# Substitutions in a minibinder against a Chromatiales sulfotransferase

A helical leucine sits at the centre of the site on this Chromatiales sulfotransferase, where a strand and the helix of a 65-residue minibinder meet the target.

Target sequence: MKLDRLAREGKACSPKKWIFVVGCYNSGTTLLHDVIASHPSVASMPREGQYCTDQLTIPSEVGLTRTWALNPERFVPRPGNEPDAEKLKRQWCGMMSDPRLPVFIEKSIPNAARIEWLNRHFDNAYFIALVRNGYAVAEGINRKAGQSVEIAAKQWQQSNRIMLDQLDKVEHKLILKYEDITAQPAEQMQNIMDFLGLDGSELLADRKWTVHGVTSNIRNMNKRSLSRLSQEDKEYIYQEARELLDYFDYSAEA

Starting binder: MEEVRFPHGDENVTIRPTKNKDGDIVFTVILRKKDGSGERIVDITVDDDQAPAGLDLIISVIESR

Modelled complex:
Amino acid sequence: MKLDRLAREGKACSPKKWIFVVGCYNSGTTLLHDVIASHPSVASMPREGQYCTDQLTIPSEVGLTRTWALNPERFVPRPGNEPDAEKLKRQWCGMMSDPRLPVFIEKSIPNAARIEWLNRHFDNAYFIALVRNGYAVAEGINRKAGQSVEIAAKQWQQSNRIMLDQLDKVEHKLILKYEDITAQPAEQMQNIMDFLGLDGSELLADRKWTVHGVTSNIRNMNKRSLSRLSQEDKEYIYQEARELLDYFDYSAEA
Amino acid sequence: MEEVRFPHGDENVTIRPTKNKDGDIVFTVILRKKDGSGERIVDITVDDDQAPAGLDLIISVIESR
């Protein structure tokens, strides 16, 4: 009902900038989206943009829970089967926290398949791409969706290959590793905010704290995820995702 | 996971974790002016497996201001 009304009667906003956070499942995209959306100039939707429109295929509704890249043709826009960009903009604009703000941010995991299309239809689009260790991502998909580690590794490899190929064709992109963000969070956030042309000091407040101490063992969750994988699992993951694991210099050792 | 509280400049910061229906951790970040002139409340969602890293990032953003 609301989405139908917005598609027919809504107004498409024209913010000065669109930010699209892209990446595979469990790569930190939600965390990064929400941190950036905390900036007072940035509007966001109450959930992933794919749930705020009827124009985008949702992986779980077509039997591809956390595995959309196993059937990427359902998600890559092409002539004769593209989302209606004007309806999409009307729906997203009507779901924004404040459509008067100059910057809009959106995140939907299958957008890795739509980067060129988004860049063509959304003015002044900026892409922030996250990559995380494929062994850690495959473990998370296996545990959360019950997919074999082979299928999870194939999802990781294929979604990142599609994402990288499309990012080569857009002007405003920043590709980051989850591991760099957890190791150097202040530096990486400054790099991100500089890329976006936003003042990082307007993000959340900052101060040291004294509370129940937590040690460095909790800063990067790759070690825990990797310890849950058997050696056989690690072999299977490498065989399915060898090219990009090697390209990013990821190993099964944290 | 326990609530974190600390002062920062002219504000008091509270970071309160809760779990949503999807099993994610939601950090409610409350930045309250010490003089009572205002407050800001922001929710940051993170996978439960990534909650400690998410907390560290939030604190780092606060400490960099």
């Amino acid at each position: 009902m609301k989405l139908d009304r917005l598609a027919r009667e809504g107004k498409a906003c024209s913010p000065k900038k669109w930010i699209f956070v892209v990446g595979c499942y469990n790569s930190g995209t939600t965390l990064l989206h929400d941190v950036i959306a905390s900036h007072p100039s940035v509007a966001s939707m109450p959930r992933e943009g794919q749930y705020c429109t009827d124009q985008l295929t949702i992986p779980s509704e077509v039997g591809l829970t956390r595995t959309w890249a196993l059937n990427p043709e359902r998600f890559v826009p092409r002539p004769g089967n593209e989302p209606d960009a004007e309806k999409l903009k009307r729906q997203w604009c009507g779901m924004m926290s404040d459509p008067r703000l100059p910057v809009f941010i959106e995140k939907s995991i299958p957008n890795a398949a739509r980067i060129e299309w988004l860049n063509r239809h959304f003015d002044n689009a900026y892409f922030i791409a996250l990559v995380r260790n494929g062994y850690a991502v495959a473990e998370g998909i296996n545990r959360k969706a019950g997919q074999s580690v082979e299928i999870a590794a194939k999802q990781w490899q294929q979604s990142n290959r599609i994402m990288l190929d499309q990012l080569d064709k857009v002007e405003h992109k920043l590709i980051l590793k989850y591991e760099d963000i957890t190791a150097q969070p202040a530096e990486q956030m400054q790099n991100i905010m500089d890329f976006l042309g936003l003042d990082g000091s307007e993000l959340l407040a900052d101060r040291k704290w004294t509370v129940h101490g937590v040690t460095s063992n909790i800063r990067n969750m790759n070690k825990r995820s990797l310890s849950r994988l058997s050696q056989e699992d690690k072999e299977y993951i490498y065989q399915e995702a060898r090219e990009l694991l090697d390209y990013f210099d990821y190993s099964a050792e944290a | 996971m326990e609530e974190v509280r600390f002062p920062h400049g002219d504000e008091n910061v509270t970071i309160r974790p809760t779990k949503n229906k999807d099993g994610d951790i939601v950090f409610t970040v409350i930045l309250r002016k010490k003089d009572g002139s205002g407050e800001r409340i922001v929710d940051i969602t993170v996978d439960d497996d990534q909650a400690p890293a998410g907390l560290d990032l939030i604190i780092s953003v606060i400490e960099s201001r």

All structures and binding changes here are computed, not measured.

That leucine, target Leu31, forms a hydrophobic patch with Ile181, Pro185 and Met189 beneath the binder's helix. The binder's fourth strand runs along target Thr30, Asp34 and Val35, and the acidic loop that follows faces target Arg143 and Lys144. Each mutant is built on, and compared with, the best design so far.

## p.Val46Ala

The model suggests that p.Val46Ala leaves affinity higher than before, and it is carried forward. On the binder's fourth strand, valine rests against target Leu31, whereas alanine only grazes it. Binder Ile59 also loses contact with target Trp209. The smaller side chain may let the strand settle closer to the target's backbone.

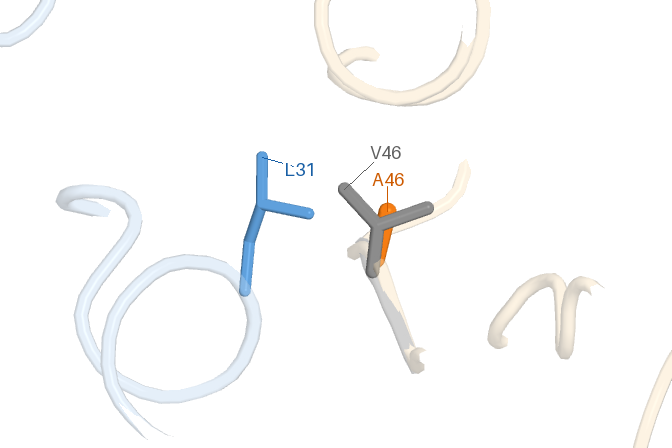
p.Val46Ala beside target Leu31, with the old side chain gray, the new one orange and the target blue. Dashes in these pictures mark polar contacts in a single prediction; the text goes by what most predictions agree on, which may be fewer bonds.

## p.Pro17Asp/p.Asp49Glu/p.Leu57Phe

The predicted interaction with the p.Pro17Asp/p.Asp49Glu/p.Leu57Phe mutant suffers badly. Beforehand, binder Pro17 has no stable contact, Asp49 forms a salt bridge with target Arg132, and Leu57 nestles among target Leu31, Val35, Ile181, Pro185 and Met189. The mutant cannot be placed reliably. A longer acid or a bulkier ring could spoil the fit, but their effects cannot be separated.

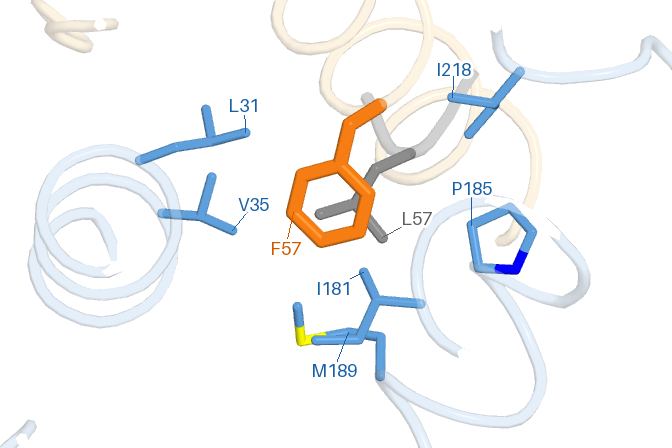
p.Leu57Phe among target Leu31, Val35, Ile181, Pro185 and Met189.

## p.Asp49Gln

Per the model, p.Asp49Gln probably lowers affinity sharply. Neutral glutamine cannot replace the binder loop's salt bridge to target Arg132, and no dependable binding mode emerges. Since this substitution comes alone, it suggests that the short, charged side chain anchors the loop.

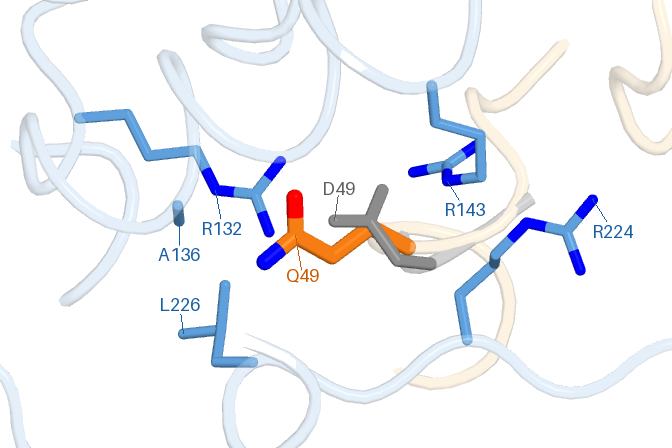
p.Asp49Gln overlaid on the earlier pose, near target Arg132, Arg143 and Arg224.

## p.Val61Tyr

The model suggests that p.Val61Tyr leaves affinity lower than before. Valine on the binder's helix lies against target Leu203 and Leu204. Tyrosine may be too large for that space, though the mutant's placement is too uncertain to show a clash.

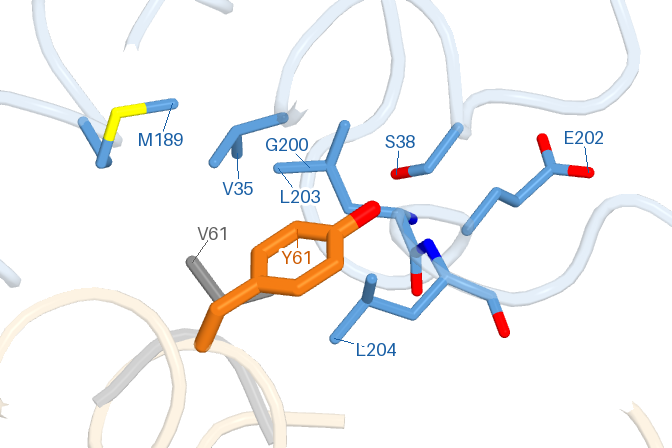
p.Val61Tyr overlaid on the earlier pose, near target Met189, Leu203 and Leu204.

## p.Asp49Asn/p.Ser60Gln

The modelled interaction with the p.Asp49Asn/p.Ser60Gln mutant suffers. Asparagine keeps the size of binder Asp49 but drops the charge that pairs with target Arg132. Binder Ser60 sits against target Pro185 and hydrogen-bonds to the Ala186 backbone, a close approach that glutamine may not manage. The mutant has no trustworthy pose, and either substitution could be responsible.

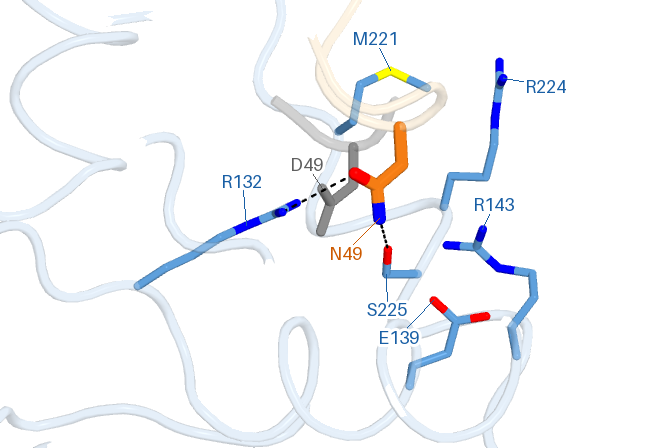
p.Asp49Asn near target Arg132, Glu139, Arg143 and Arg224.

## p.Thr18Val/p.Val61Ala

Per the model, p.Thr18Val/p.Val61Ala probably costs a great deal of affinity. Binder Thr18, on the second strand, has no consistent partner, while Val61 covers target Leu203 and Leu204. Trimming that hydrophobic contact is the likelier cause, but the substitutions come together and the mutant's docking is unresolved.

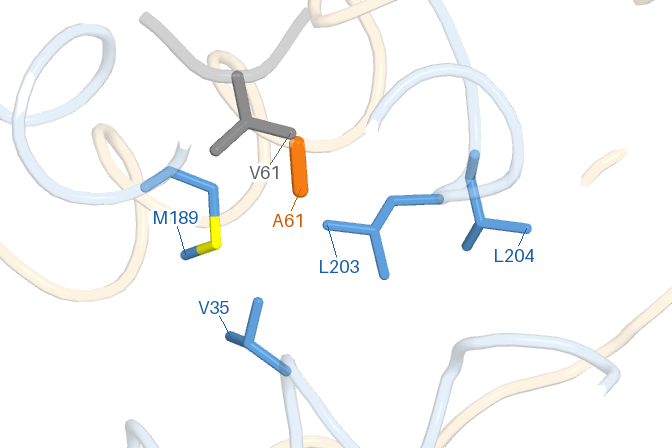
p.Val61Ala near target Val35, Met189, Leu203 and Leu204.

## p.Asp47Lys

The model suggests that p.Asp47Lys leaves affinity about where it was, and it is not kept. This binder loop position trades a salt bridge with target Lys144 for contact with Thr30. Meanwhile binder Asp48 meets target Lys144 and binder Asp56 pairs with target Arg219, perhaps compensating, although binder Thr45 loses its backbone hydrogen bond to target Leu31.

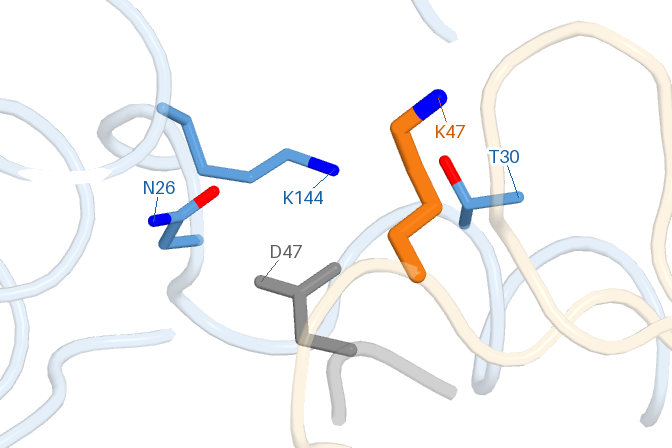
p.Asp47Lys near target Asn26, Thr30 and Lys144.

## p.Glu2Asn/p.Gly54Val

The computed interaction with the p.Glu2Asn/p.Gly54Val mutant suffers severely. Binder Glu2 makes no lasting contact, and Gly54, in the helix, just brushes target Leu31. A branched side chain there could wedge the helix off the target, but with paired substitutions and no reliable pose, that remains an inference.

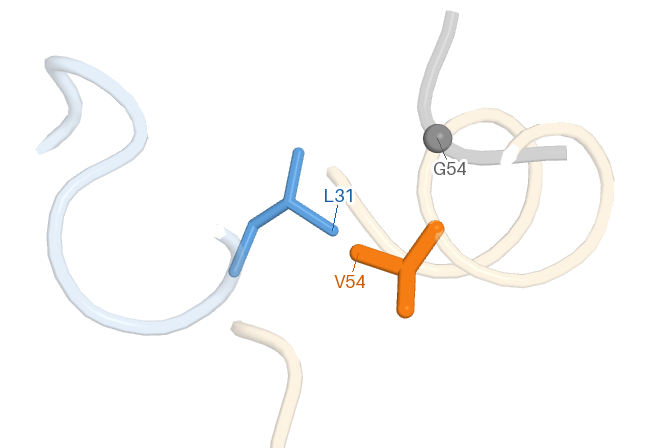
p.Gly54Val beside target Leu31.

## p.Ala53Val/p.Ile58Met/p.Arg65Glu

Per the model, p.Ala53Val/p.Ile58Met/p.Arg65Glu probably lowers affinity. Binder position 53 exchanges target Thr182 for Leu31, Tyr178 and Met221. Binder Met58 leans more fully on target Leu204, and binder Glu65 adds backbone hydrogen bonds to target Thr210 and Val211. However, the binder moves, breaking the links from its Asp49 and Gln50 to target Arg132 and Asn26. Those losses may outweigh the added packing.

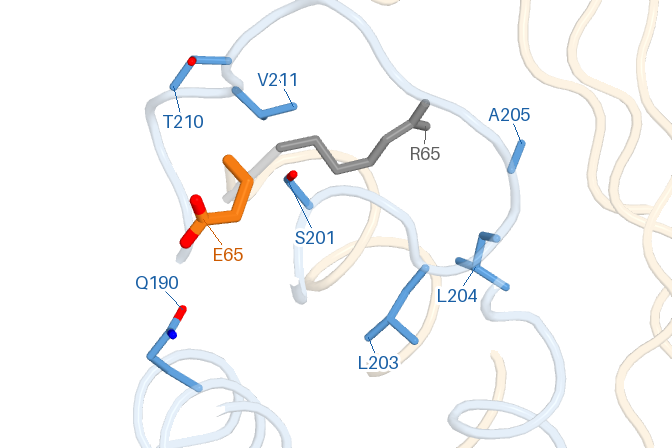
p.Arg65Glu near target Ser201, Thr210 and Val211.

## p.Ile62Val/p.Ser64Asn

The model suggests that p.Ile62Val/p.Ser64Asn leaves affinity higher, and both are carried forward. At the end of the binder's helix, the shorter Val62 eases off target Leu204, while position 64 goes from skimming target Ala186 and Ser201 to skimming Gln190, Gly200 and Ser201. The binder repositions, and these light contacts do not explain the gain.

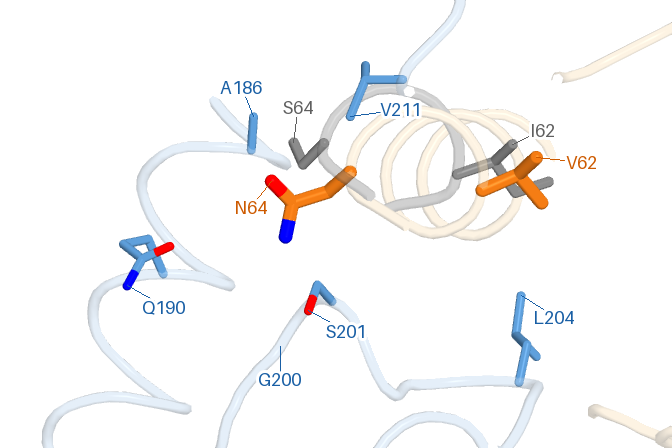
p.Ile62Val/p.Ser64Asn near target Gln190, Gly200, Ser201 and Leu204.

## p.Met1His

The predicted interaction with the p.Met1His mutant suffers. Neither methionine nor histidine at the binder's amino terminus holds a contact with the target. The pose changes, but nothing local accounts for the loss.

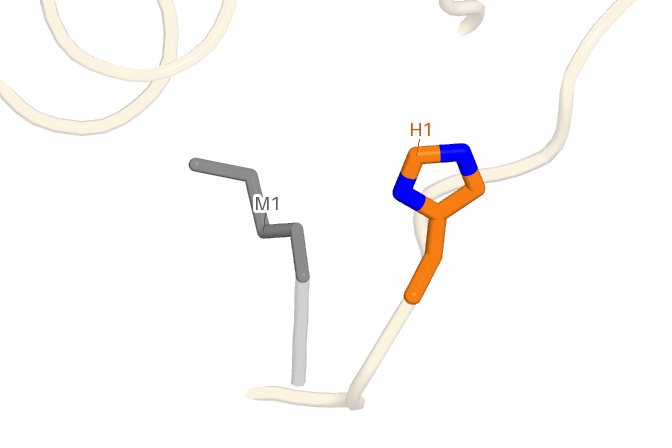
p.Met1His, with no target residue close enough to draw.

## p.Met1His/p.Ala51Gly

Per the model, p.Met1His/p.Ala51Gly probably does not alter affinity, and the pair is set aside. Neither binder position engages the target consistently, before or after. Elsewhere, binder Thr45 gains a hydrogen bond to target Asp34 and binder Asp48 a salt bridge to target Lys144, which may offset the cost of histidine alone.

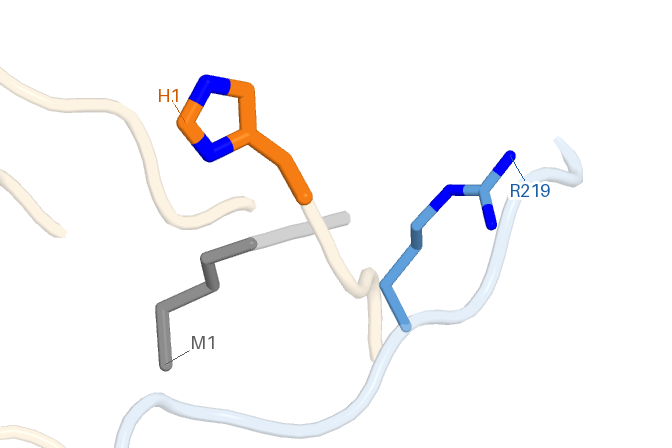
p.Met1His with target Arg219.

## p.Gln50Met/p.Glu63Lys

The model suggests that p.Gln50Met/p.Glu63Lys leaves affinity lower. In the binder's loop, Gln50 hydrogen-bonds to the backbone of target Asn26 and rests on Tyr178. Methionine spreads over target Asn26, Ser27, Gly28, Arg132 and Tyr178 as the binder shifts, but cannot donate that bond. Binder position 63 has no regular partner either way, so the lost bond is the more plausible cause.

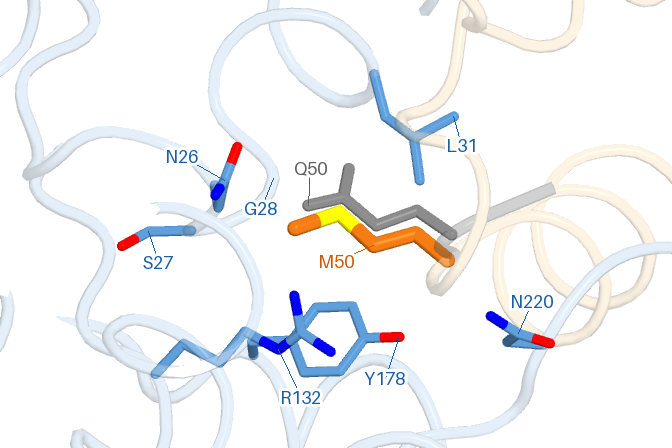
p.Gln50Met near target Asn26, Ser27, Gly28, Arg132 and Tyr178.

## p.Arg5Thr/p.Lys21Ala/p.Pro52Glu

The modelled interaction with the p.Arg5Thr/p.Lys21Ala/p.Pro52Glu mutant benefits, and all three are kept. Binder positions 5 and 21 stay off the interface. Early in the helix, Pro52 hardly reaches target Met221, whereas glutamate lies against it and Arg219. Binder Ala53 gains target Tyr178, while binder Asp47 loses target Lys144. A more negative binder may suit this arginine-rich surface, but no single substitution can be credited.

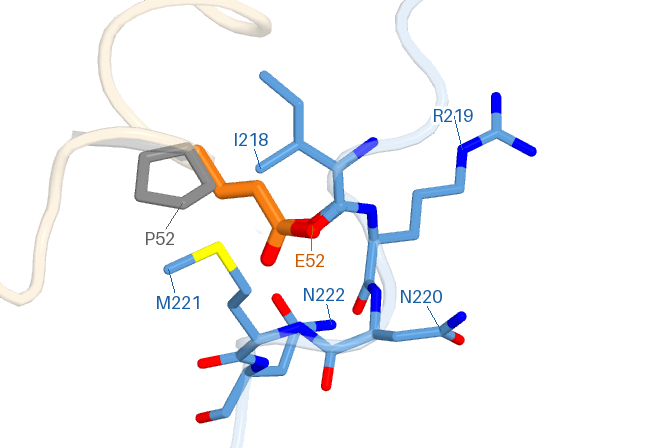
p.Pro52Glu near target Ile218, Arg219 and Met221.

## p.Glu63Lys

Per the model, p.Glu63Lys probably boosts affinity, and it is carried forward. Glutamate on the binder's helix lightly touches target Val211, His212 and Gly213. Lysine finds no stable partner in the altered pose, so the contacts leave the gain unexplained. The result points toward p.Gln50Met as the earlier liability, though the background differs.

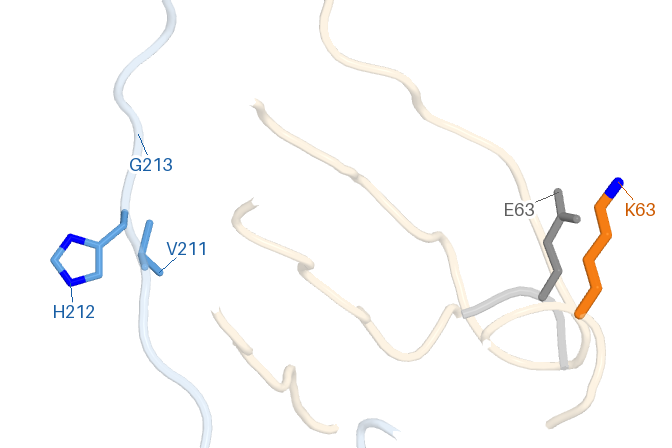
p.Glu63Lys near target Val211, His212 and Gly213.

## p.Met1His/p.Glu52Ile

The model suggests that p.Met1His/p.Glu52Ile leaves affinity higher, and both are retained. Binder position 1 loses a glancing contact with target Ser216, and position 52 swaps one with target Asn220 for another with Lys223. As the pose adjusts, binder Glu2, Val26 and Ile41 meet target Ile218, Val211 and Arg207, respectively, while binder Leu57 leaves target Val35. This broader contact with the target's loop may matter more than either new side chain.

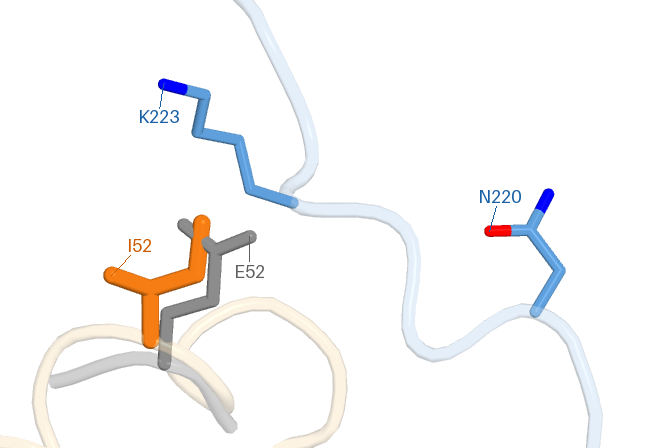
p.Glu52Ile near target Asn220 and Lys223.

## p.Leu57Phe

The predicted interaction with the p.Leu57Phe mutant suffers greatly. Phenylalanine keeps leucine's contacts with target Leu31, Ile181, Pro185 and Met189 and adds Leu32 and Val35. Yet the binder is displaced, and its Glu2, Val26 and Ile41 let go of the target's loop. The patch seems to accept the ring only at the expense of the wider fit.

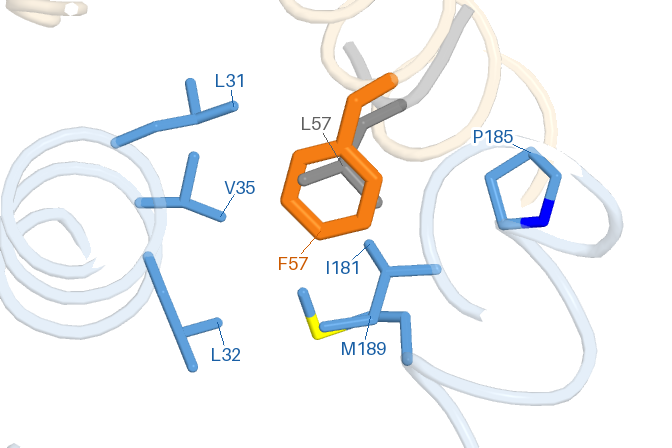
p.Leu57Phe among target Leu31, Leu32, Val35, Ile181, Pro185 and Met189.

## p.Ala53Gly/p.Ser60Thr

Per the model, p.Ala53Gly/p.Ser60Thr probably lowers affinity steeply. Binder Ala53 tucks against target Tyr178 and Thr182, and binder Ser60 against target Pro185 and the Ala186 backbone. Glycine removes a methyl group and may loosen the helix, while threonine adds one where room may be scarce. No convincing pose remains to distinguish these explanations.

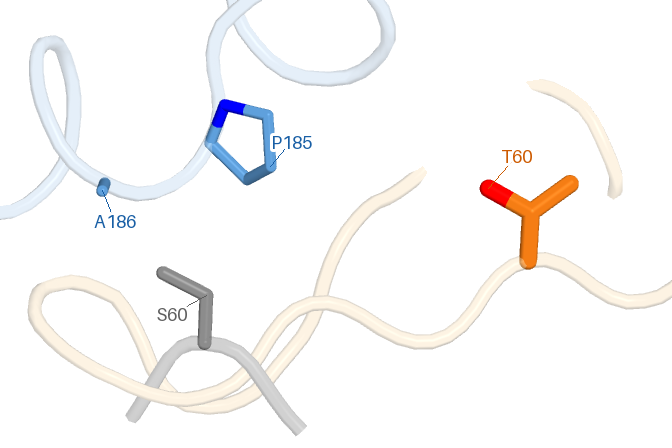
p.Ser60Thr overlaid on the earlier pose, beside target Pro185 and Ala186.

## The final design

The best design overall is the one produced by p.Met1His/p.Glu52Ile. Relative to the start it carries p.Met1His/p.Arg5Thr/p.Lys21Ala/p.Val46Ala/p.Pro52Ile/p.Ile62Val/p.Glu63Lys/p.Ser64Asn, and it is predicted to bind far better, with a confidently modelled interface.

Final binder: HEEVTFPHGDENVTIRPTKNADGDIVFTVILRKKDGSGERIVDITADDDQAIAGLDLIISVVKNR

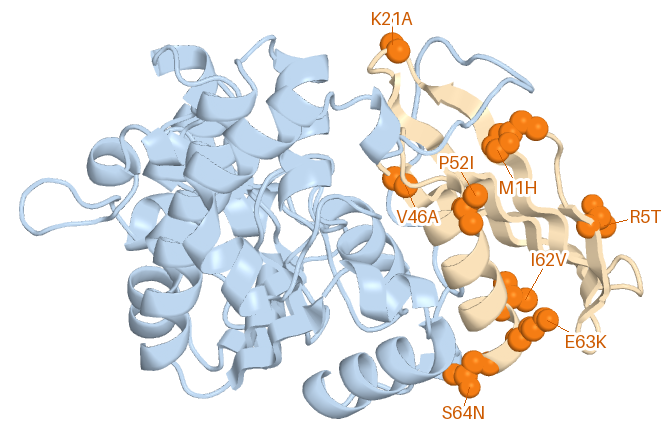
The final complex, with the target pale blue, the binder pale orange and side chains that differ from the start as orange spheres.

## What this target wants from a binder

The predictions favor a helix with compact side chains facing the target. Binder position 57 suits leucine, rather than phenylalanine, against target Leu31, Ile181, Pro185 and Met189. Position 61 suits valine against target Leu203 and Leu204, with both larger and smaller replacements appearing in poorer mutants. Binder Ala53, Gly54 and Ser60 also look worth keeping, although that evidence comes from combined substitutions.

On the binder's fourth strand, the model prefers alanine to valine at position 46, next to Thr45, which hydrogen-bonds to target Leu31 and Asp34. In the following loop, it favors Asp49 paired with target Arg132 and, less directly, Gln50 bonded to the target Asn26 backbone. Every mutant that replaces Asp49 fares worse, whereas position 47 tolerates a charge reversal.

Most predicted gains come from the margins, including both ends of the binder's helix, often with a change of pose. The computed outcomes argue against putting aromatic bulk on the helix's contact face, neutralizing binder Asp49, or giving up the loop's polar anchors for extra packing.